A tryptophan on one of the target's helices marks the edge of this binding site, beside a stretch of leucines, valines and a methionine bordered by polar residues. The target is an HTH hxlR-type domain-containing protein, and the binder is a helical miniprotein of 83 residues.

Target sequence: MSTEPIPISRLDGSHERTQRLLIEVADVLGHKWHPVILTQLLNGEPHTFSELGAAIDDVSNKMLSDSLSTLESEGLVDREVVSEKPVRVRYTLTRRGRELESVLDPMLRWGREHLAGDVVDRPREPAGPRLPGRPGGEEVADE

Starting binder: SILAFLNSPEGRYVYGVFLFAAVLKAEDPDDPAVQDFVKAVEEAESLEDMRKAFDTFLDNWEKDHGEDSSKLFKELMDFFLNN

Here is the predicted structure of the unmutated complex.
Amino acid sequence: MSTEPIPISRLDGSHERTQRLLIEVADVLGHKWHPVILTQLLNGEPHTFSELGAAIDDVSNKMLSDSLSTLESEGLVDREVVSEKPVRVRYTLTRRGRELESVLDPMLRWGREHLAGDVVDRPREPAGPRLPGRPGGEEVADE
Amino acid sequence: SILAFLNSPEGRYVYGVFLFAAVLKAEDPDDPAVQDFVKAVEEAESLEDMRKAFDTFLDNWEKDHGEDSSKLFKELMDFFLNN
Repeated sequence: MSTEPIPISRLDGSHERTQRLLIEVADVLGHKWHPVILTQLLNGEPHTFSELGAAIDDVSNKMLSDSLSTLESEGLVDREVVSEKPVRVRYTLTRRGRELESVLDPMLRWGREHLAGDVVDRPREPAGPRLPGRPGGEEVADE
Repeated sequence: SILAFLNSPEGRYVYGVFLFAAVLKAEDPDDPAVQDFVKAVEEAESLEDMRKAFDTFLDNWEKDHGEDSSKLFKELMDFFLNN
């Protein structure tokens, strides 16, 4: 049986708040693509949908779109329309989304330091292009 | 790459452990099981150390909060690993 929804047992008062927070955080951050997207956006650079898709191996357009929509609805990602003819959209972290660096960065440093190199290879780079490129304001998100 | 780490089973497990440690430290910083868990995660040097830290935390948490209190953490970890 798939465990799509996280089952919740009612707990008594002194820990109910912690348990509710854990469930809320896990429901947002426990999906495979969410921490990957957030890590990509941590460099502070705006990314287009195409740039995110290119940076994240094996994510489908549907999964990326659904994940970004969920992250936006949870207040972790901002979606900015930067033009309408043609429509251009860029994604960034909100202030609340950037606060997740305190969790993600130590974990990623730990993995680099203590796991085999084939899983983690080089120092982190922004996955996007060298920014801020002053673009012609066309399609691909620069800044 | 760092994104490949996050997609690996090992990366997802470590992610879950760090997420639990961060939330518990923020919400229950004075709980002895939480203090021990955070320290064990900080000192861990391998995936085996992380698994031991989490298993020990579950046992300590149950001692302090009841035998069903660790069920949520186990279910959330399964969620992380399967989603």

That tryptophan, Trp110, meets the binder's second helix, which runs across the site with the first and fifth helices also making contact. All structures and effects here come from computation, and none has been checked in the lab. Each variant is built on the best design so far, the incumbent, and compared with it.

N7A/E45K is predicted to be helpful and becomes the incumbent. Binder Asn7 only grazes its target neighbours, whereas alanine, small and well suited to a helix, settles against target Trp33. Binder position 45 rests on target His114 with either charge. The new nonpolar contact is a plausible explanation, though either mutation could be responsible.

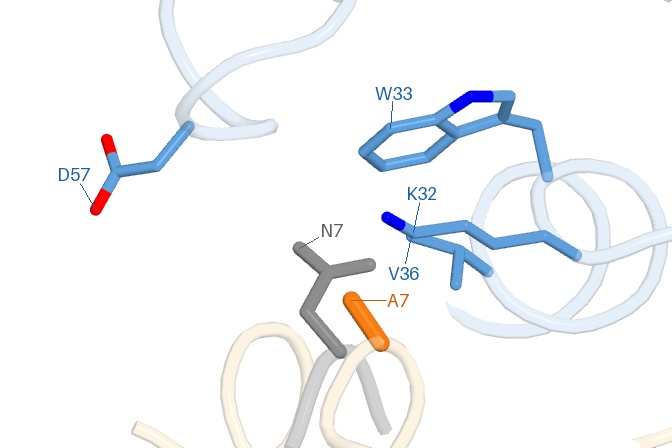
N7A beside target Lys32, Trp33, Val36 and Asp57, with the old side chain gray, the new one orange and target residues blue. Dashes in these pictures mark polar contacts in a single prediction; the text follows the consensus of the predictions, so the two can differ.

Y15F/K25E is expected to be a stronger binder, and both mutations are kept. Removing the hydroxyl from binder Tyr15 gives up a hydrogen bond to the backbone of target Leu29, but the ring still lies among target Leu29, Pro35, Leu104 and Met107. Such greasy surroundings may prefer phenylalanine. Binder position 25 has no lasting contact with the target in either form.

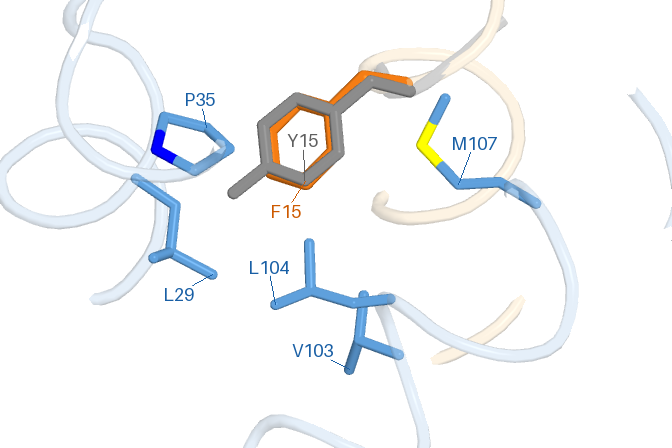
Y15F among target Leu29, Pro35, Val103, Leu104 and Met107.

For E27L/F80H, the predicted effect is negative, so the incumbent stays. Leucine cannot form the salt bridge that binder Glu27 makes with target Arg17, and it also loses touch with target Leu21. Meanwhile, histidine only skims the area where binder Phe80 covers target Ala26 and Gly30. Either loss could matter.

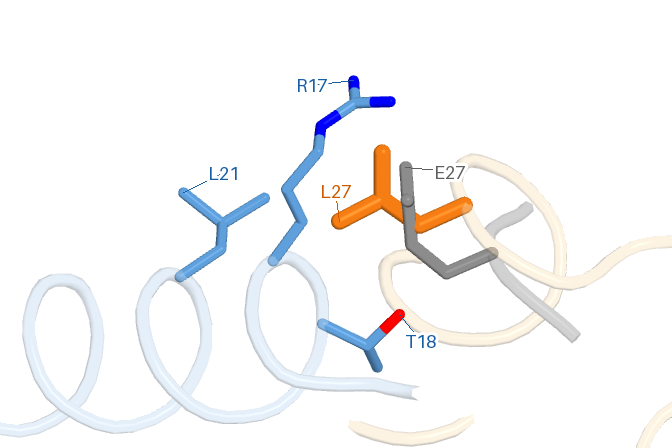
E27L with target Arg17, Thr18 and Leu21.

F73Y/F79K has a positive predicted effect and takes over as the incumbent. Binder Tyr73 keeps the ring on target Leu22 and touches target Gln19 in place of Leu11. Binder Lys79 exchanges contacts with target Ile6, Gly30 and His31 for a salt bridge to target Asp27. Both mutations put polar groups near polar partners, which may suit this border of the site.

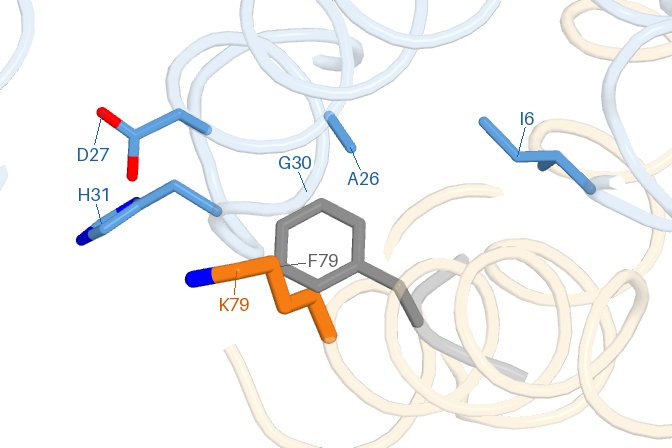
F79K near target Ile6, Asp27, Gly30 and His31.

F5Y/S46M is predicted to be harmful and is dropped. Binder Tyr5 stays on target Leu115 and adds Val119, while binder position 46 merely brushes target Trp110 before and after. The cost may lie in the second helix, where binder Val14 parts from target Met107 and binder Phe15 from target Val103.

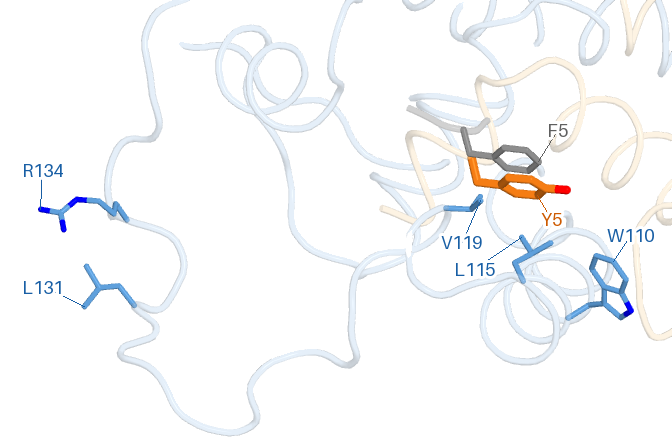
F5Y with target Trp110, Leu115 and Val119.

With L3R/V23F, the design is expected to be a much weaker binder. Binder Leu3 lies on target Val36 and Thr39; arginine leaves Thr39 and hydrogen-bonds to target Gln40 and the Ala55 backbone. The bulkier binder Phe23 adds target Thr18, while binder Glu27 loses target Leu21. A charge on a nonpolar patch, or crowding along the second helix, could outweigh the new bonds.

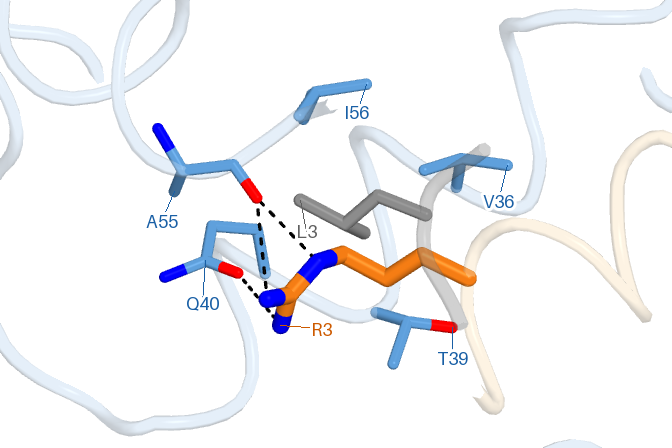
L3R among target Val36, Thr39, Gln40, Ala55 and Ile56.

The predicted effect of S69Q/L72Y is strongly negative. Binder Gln69 gains a hydrogen bond to target Gln19, but binder Tyr72 loses leucine's contact with target Ile23, and binder Leu19 comes away from target Leu29. Poorer hydrophobic packing may contribute, although the contacts hardly explain so large a drop.

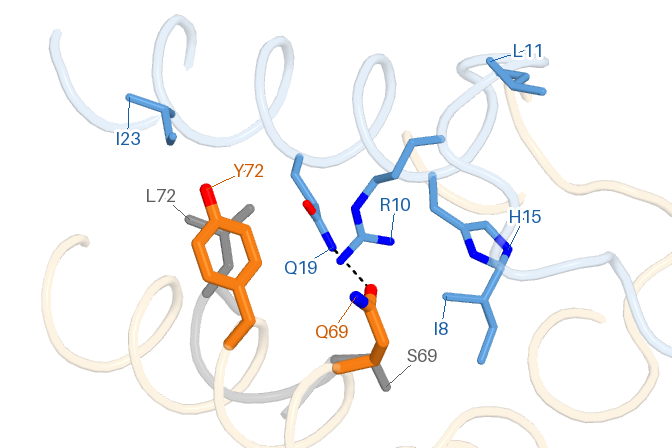
L72Y and S69Q near target Leu11, His15, Gln19 and Ile23.

F18Y/L19Y is expected to give a weaker binder. Binder Tyr18 retains target Pro106, Met107 and Trp110. Binder Tyr19, however, abandons target Leu29 and Val103 and hydrogen-bonds to the backbone of target Leu22, and the whole binder shifts. A long, polar-tipped ring seems a poor match for the space that leucine fills.

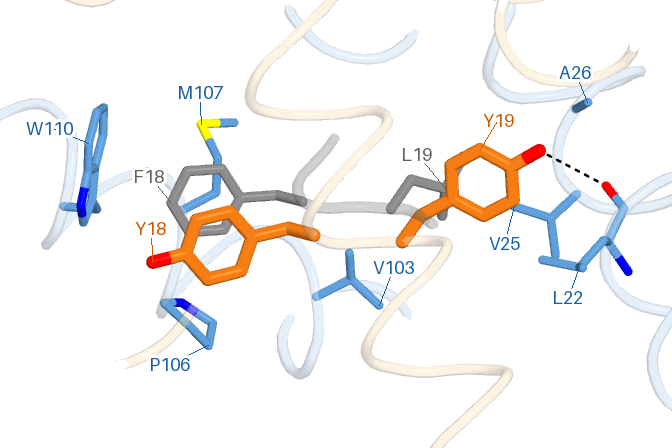
L19Y and F18Y with target Leu22, Val25, Val103, Met107 and Trp110.

K45L/F80L is predicted to be harmful. Binder position 45 still leans on target His114. At binder position 80, leucine reaches only target Ala26, where phenylalanine also covers Leu29 and Gly30, and binder Leu19 loses target Leu29 too. Glycine leaves a flat stretch of helix exposed, which a broad ring probably covers better than a branched chain.

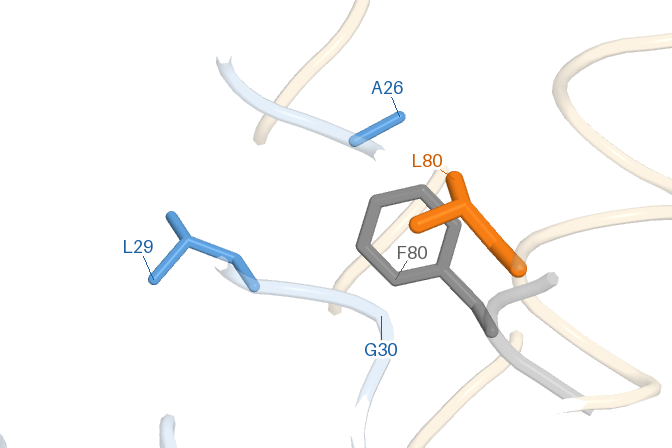
F80L beside target Ala26, Leu29 and Gly30.

The tryptophan pair F5W/L19W has a negative predicted effect. Both rings reach further: binder Trp5 adds target Met107, Trp110 and Gly111, and binder Trp19 adds target Leu100. Yet binder Val14 and Phe15 lose target Met107 and Val103 respectively, and binder Asp28 loses its hydrogen bond to target His15. The added bulk may displace neighbours that already fit.

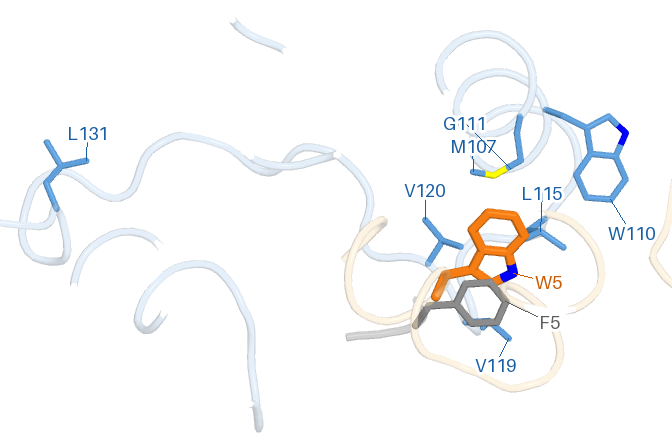
F5W among target Met107, Trp110, Gly111 and Leu115.

V14W/K45I is predicted to be very harmful. Binder Trp14 touches target Met107 and Trp110, just as valine does, but the binder moves and its Phe18 separates from target Trp110. Binder Ile45 also gives up target His114. One reading is that a large ring in valine's place wedges this end of the interface open.

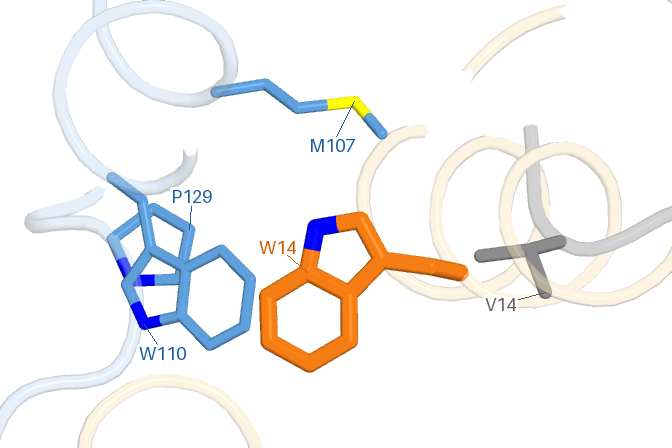
V14W with target Met107, Trp110 and Pro129.

F20Y/D28Y yields what is expected to be a weaker binder. Binder Tyr20 remains on target Leu22, and binder Tyr28 preserves aspartate's hydrogen bonds to target His15 and Thr18 while resting against both. Binder Glu27 loses target Leu21 but gains a hydrogen bond to target Thr18. These contacts offer no clear reason for the result.

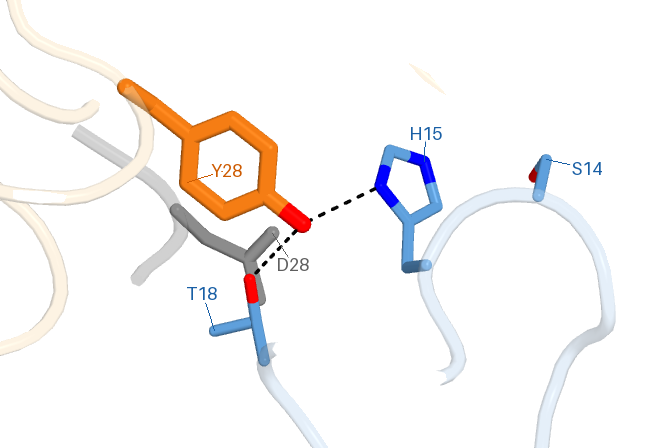
D28Y beside target Ser14, His15 and Thr18.

For R12L/Y73F, the predicted effect is negative. Replacing binder Arg12 removes a positive charge next to target Lys32 and adds contact with target Pro35, which looks favorable on paper. Returning binder position 73 to phenylalanine loses target Gln19. That fits a useful role for the tyrosine, but the paired mutations leave the cause open.

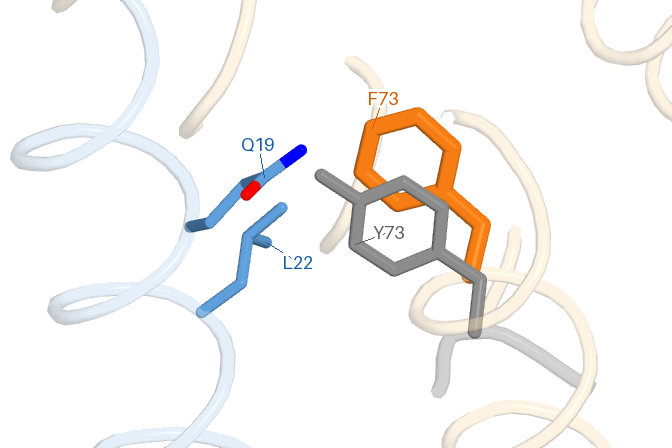
Y73F with target Gln19 and Leu22.

S8N/F80H is predicted to be harmful. Neither side chain at binder position 8 holds a contact with the target. Binder His80 leaves target Ala26, Leu29 and Gly30 for Thr3, and the salt bridge from binder Lys79 to target Asp27 disappears. As before, the smaller, more polar ring seems unable to stand in for phenylalanine.

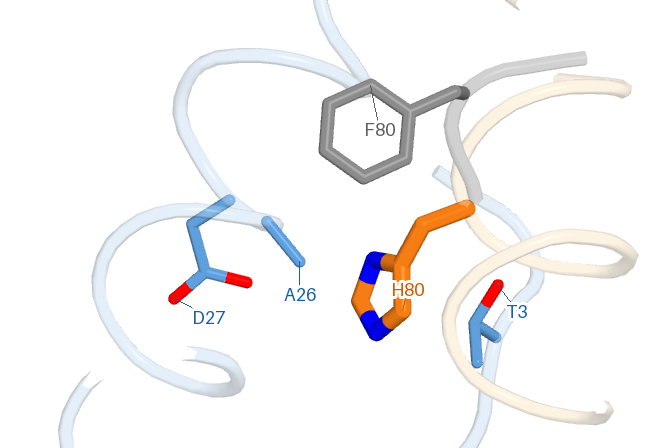
F80H with target Thr3, Ala26 and Asp27, the old binder superimposed on the new pose.

S1V/D31S is expected to be a far weaker binder. Binder Val1 just grazes target Arg124, and binder Ser31 loses aspartate's faint touch on target His15. Both sit in loops at the fringe of the interface, and their contacts do not account for an effect of this size.

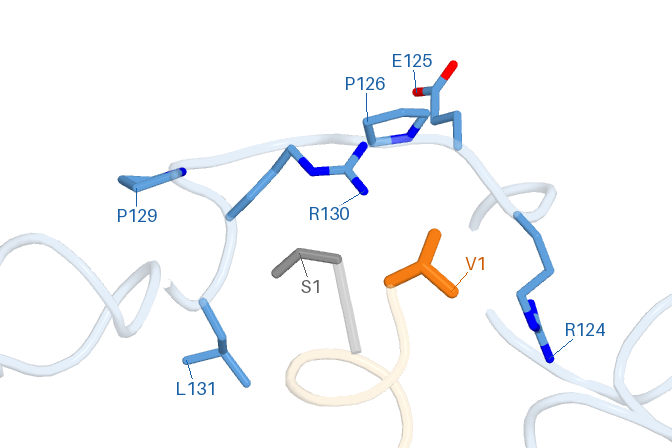
S1V near target Arg124, Glu125 and Pro126.

I2Y/N83M has a negative predicted effect. Binder Tyr2 keeps target Leu108 and hydrogen-bonds to target Arg112, while binder Met83 settles onto target Gly30, His31 and Lys32. Elsewhere, binder Leu19 loses target Leu29, and binder Asp28 its bond to target His15. Gains at the ends of the chain may not repay losses along the main binding face.

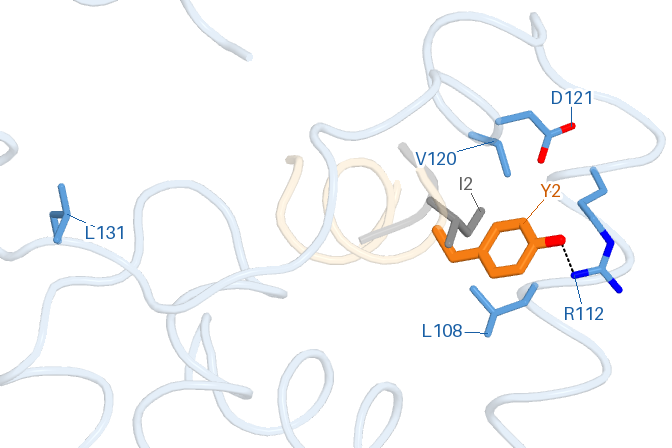
I2Y with target Leu108, Arg112 and Val120.

L76F/K79R is expected to make a weaker binder. Binder Arg79 maintains the salt bridge to target Asp27. Binder Phe76 keeps target Leu22 and Ile23 but misses Ala26, suggesting that leucine follows this helix surface better, though arginine may share the cost.

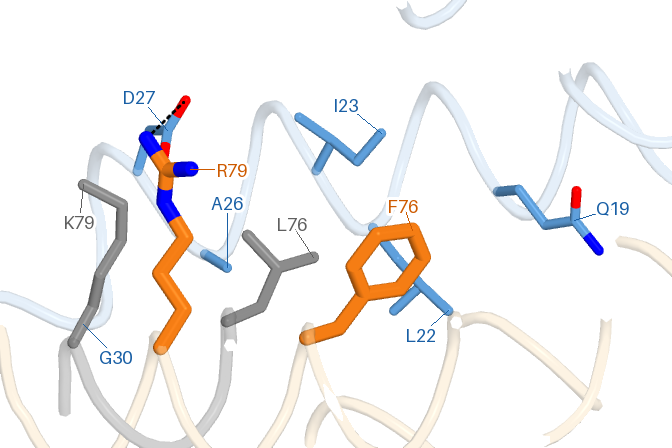
L76F and K79R along target Leu22, Ile23, Ala26 and Asp27.

R12W/L19V is predicted to be harmful. Binder Trp12 spreads over target Gly30, His31, Lys32 and Pro35, while the shorter binder Val19 keeps target Val103 but no longer reaches Val25 or Leu29. The binder shifts, and its Val14, Phe15 and Leu72 all lose nonpolar contacts. Valine may be too small here, or the new ring may push the helix aside.

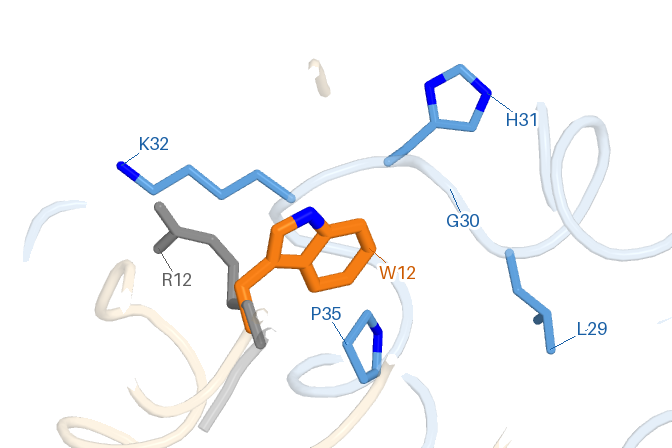
R12W beside target Gly30, His31, Lys32 and Pro35.

The best design overall is the incumbent carrying N7A/Y15F/K25E/E45K/F73Y/F79K. It is expected to be a much stronger binder than the start, and its interface is predicted with confidence.

Final binder: SILAFLASPEGRYVFGVFLFAAVLEAEDPDDPAVQDFVKAVEEAKSLEDMRKAFDTFLDNWEKDHGEDSSKLYKELMDKFLNN

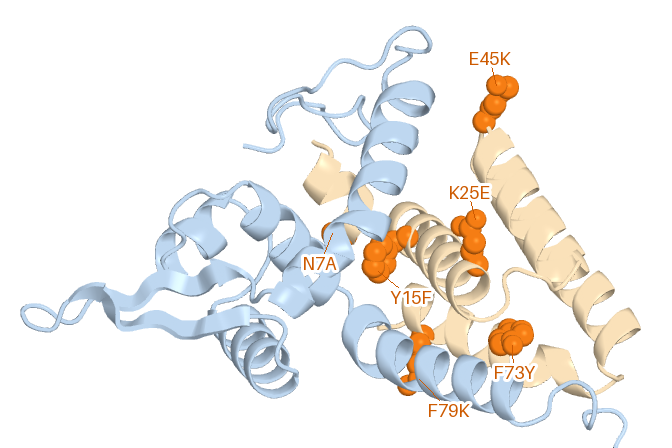
The final complex, with the target pale blue, the binder pale orange and side chains that differ from the start as orange spheres.

Against this target, the predictions favor a closely fitted hydrophobic second helix. That means compact binder Val14 and aromatic Phe18 against target Met107 and Trp110, binder Phe15 among target Leu29, Pro35, Val103 and Leu104, and medium-sized binder Leu19 spanning target Val25, Leu29 and Val103. On the flanks, they favor binder Leu3 and Leu6 on target Val36, a small binder Ala7 by target Trp33, binder Leu72 and Leu76 around target Ile23, and the flat ring of binder Phe80 over target Gly30.

At the rim, the favored side chains are polar: binder Glu27 opposite target Arg17, binder Lys79 opposite target Asp27, binder Asp28 bonded to target His15 and Thr18, and binder Tyr73 beside target Gln19. Since the mutations come in pairs, each preference is an inference. Taken together, the predictions argue against enlarging binder positions 14 and 23, resizing 19, putting polar groups at 3, 72 or 80, and adding peripheral contacts at the expense of the central fit.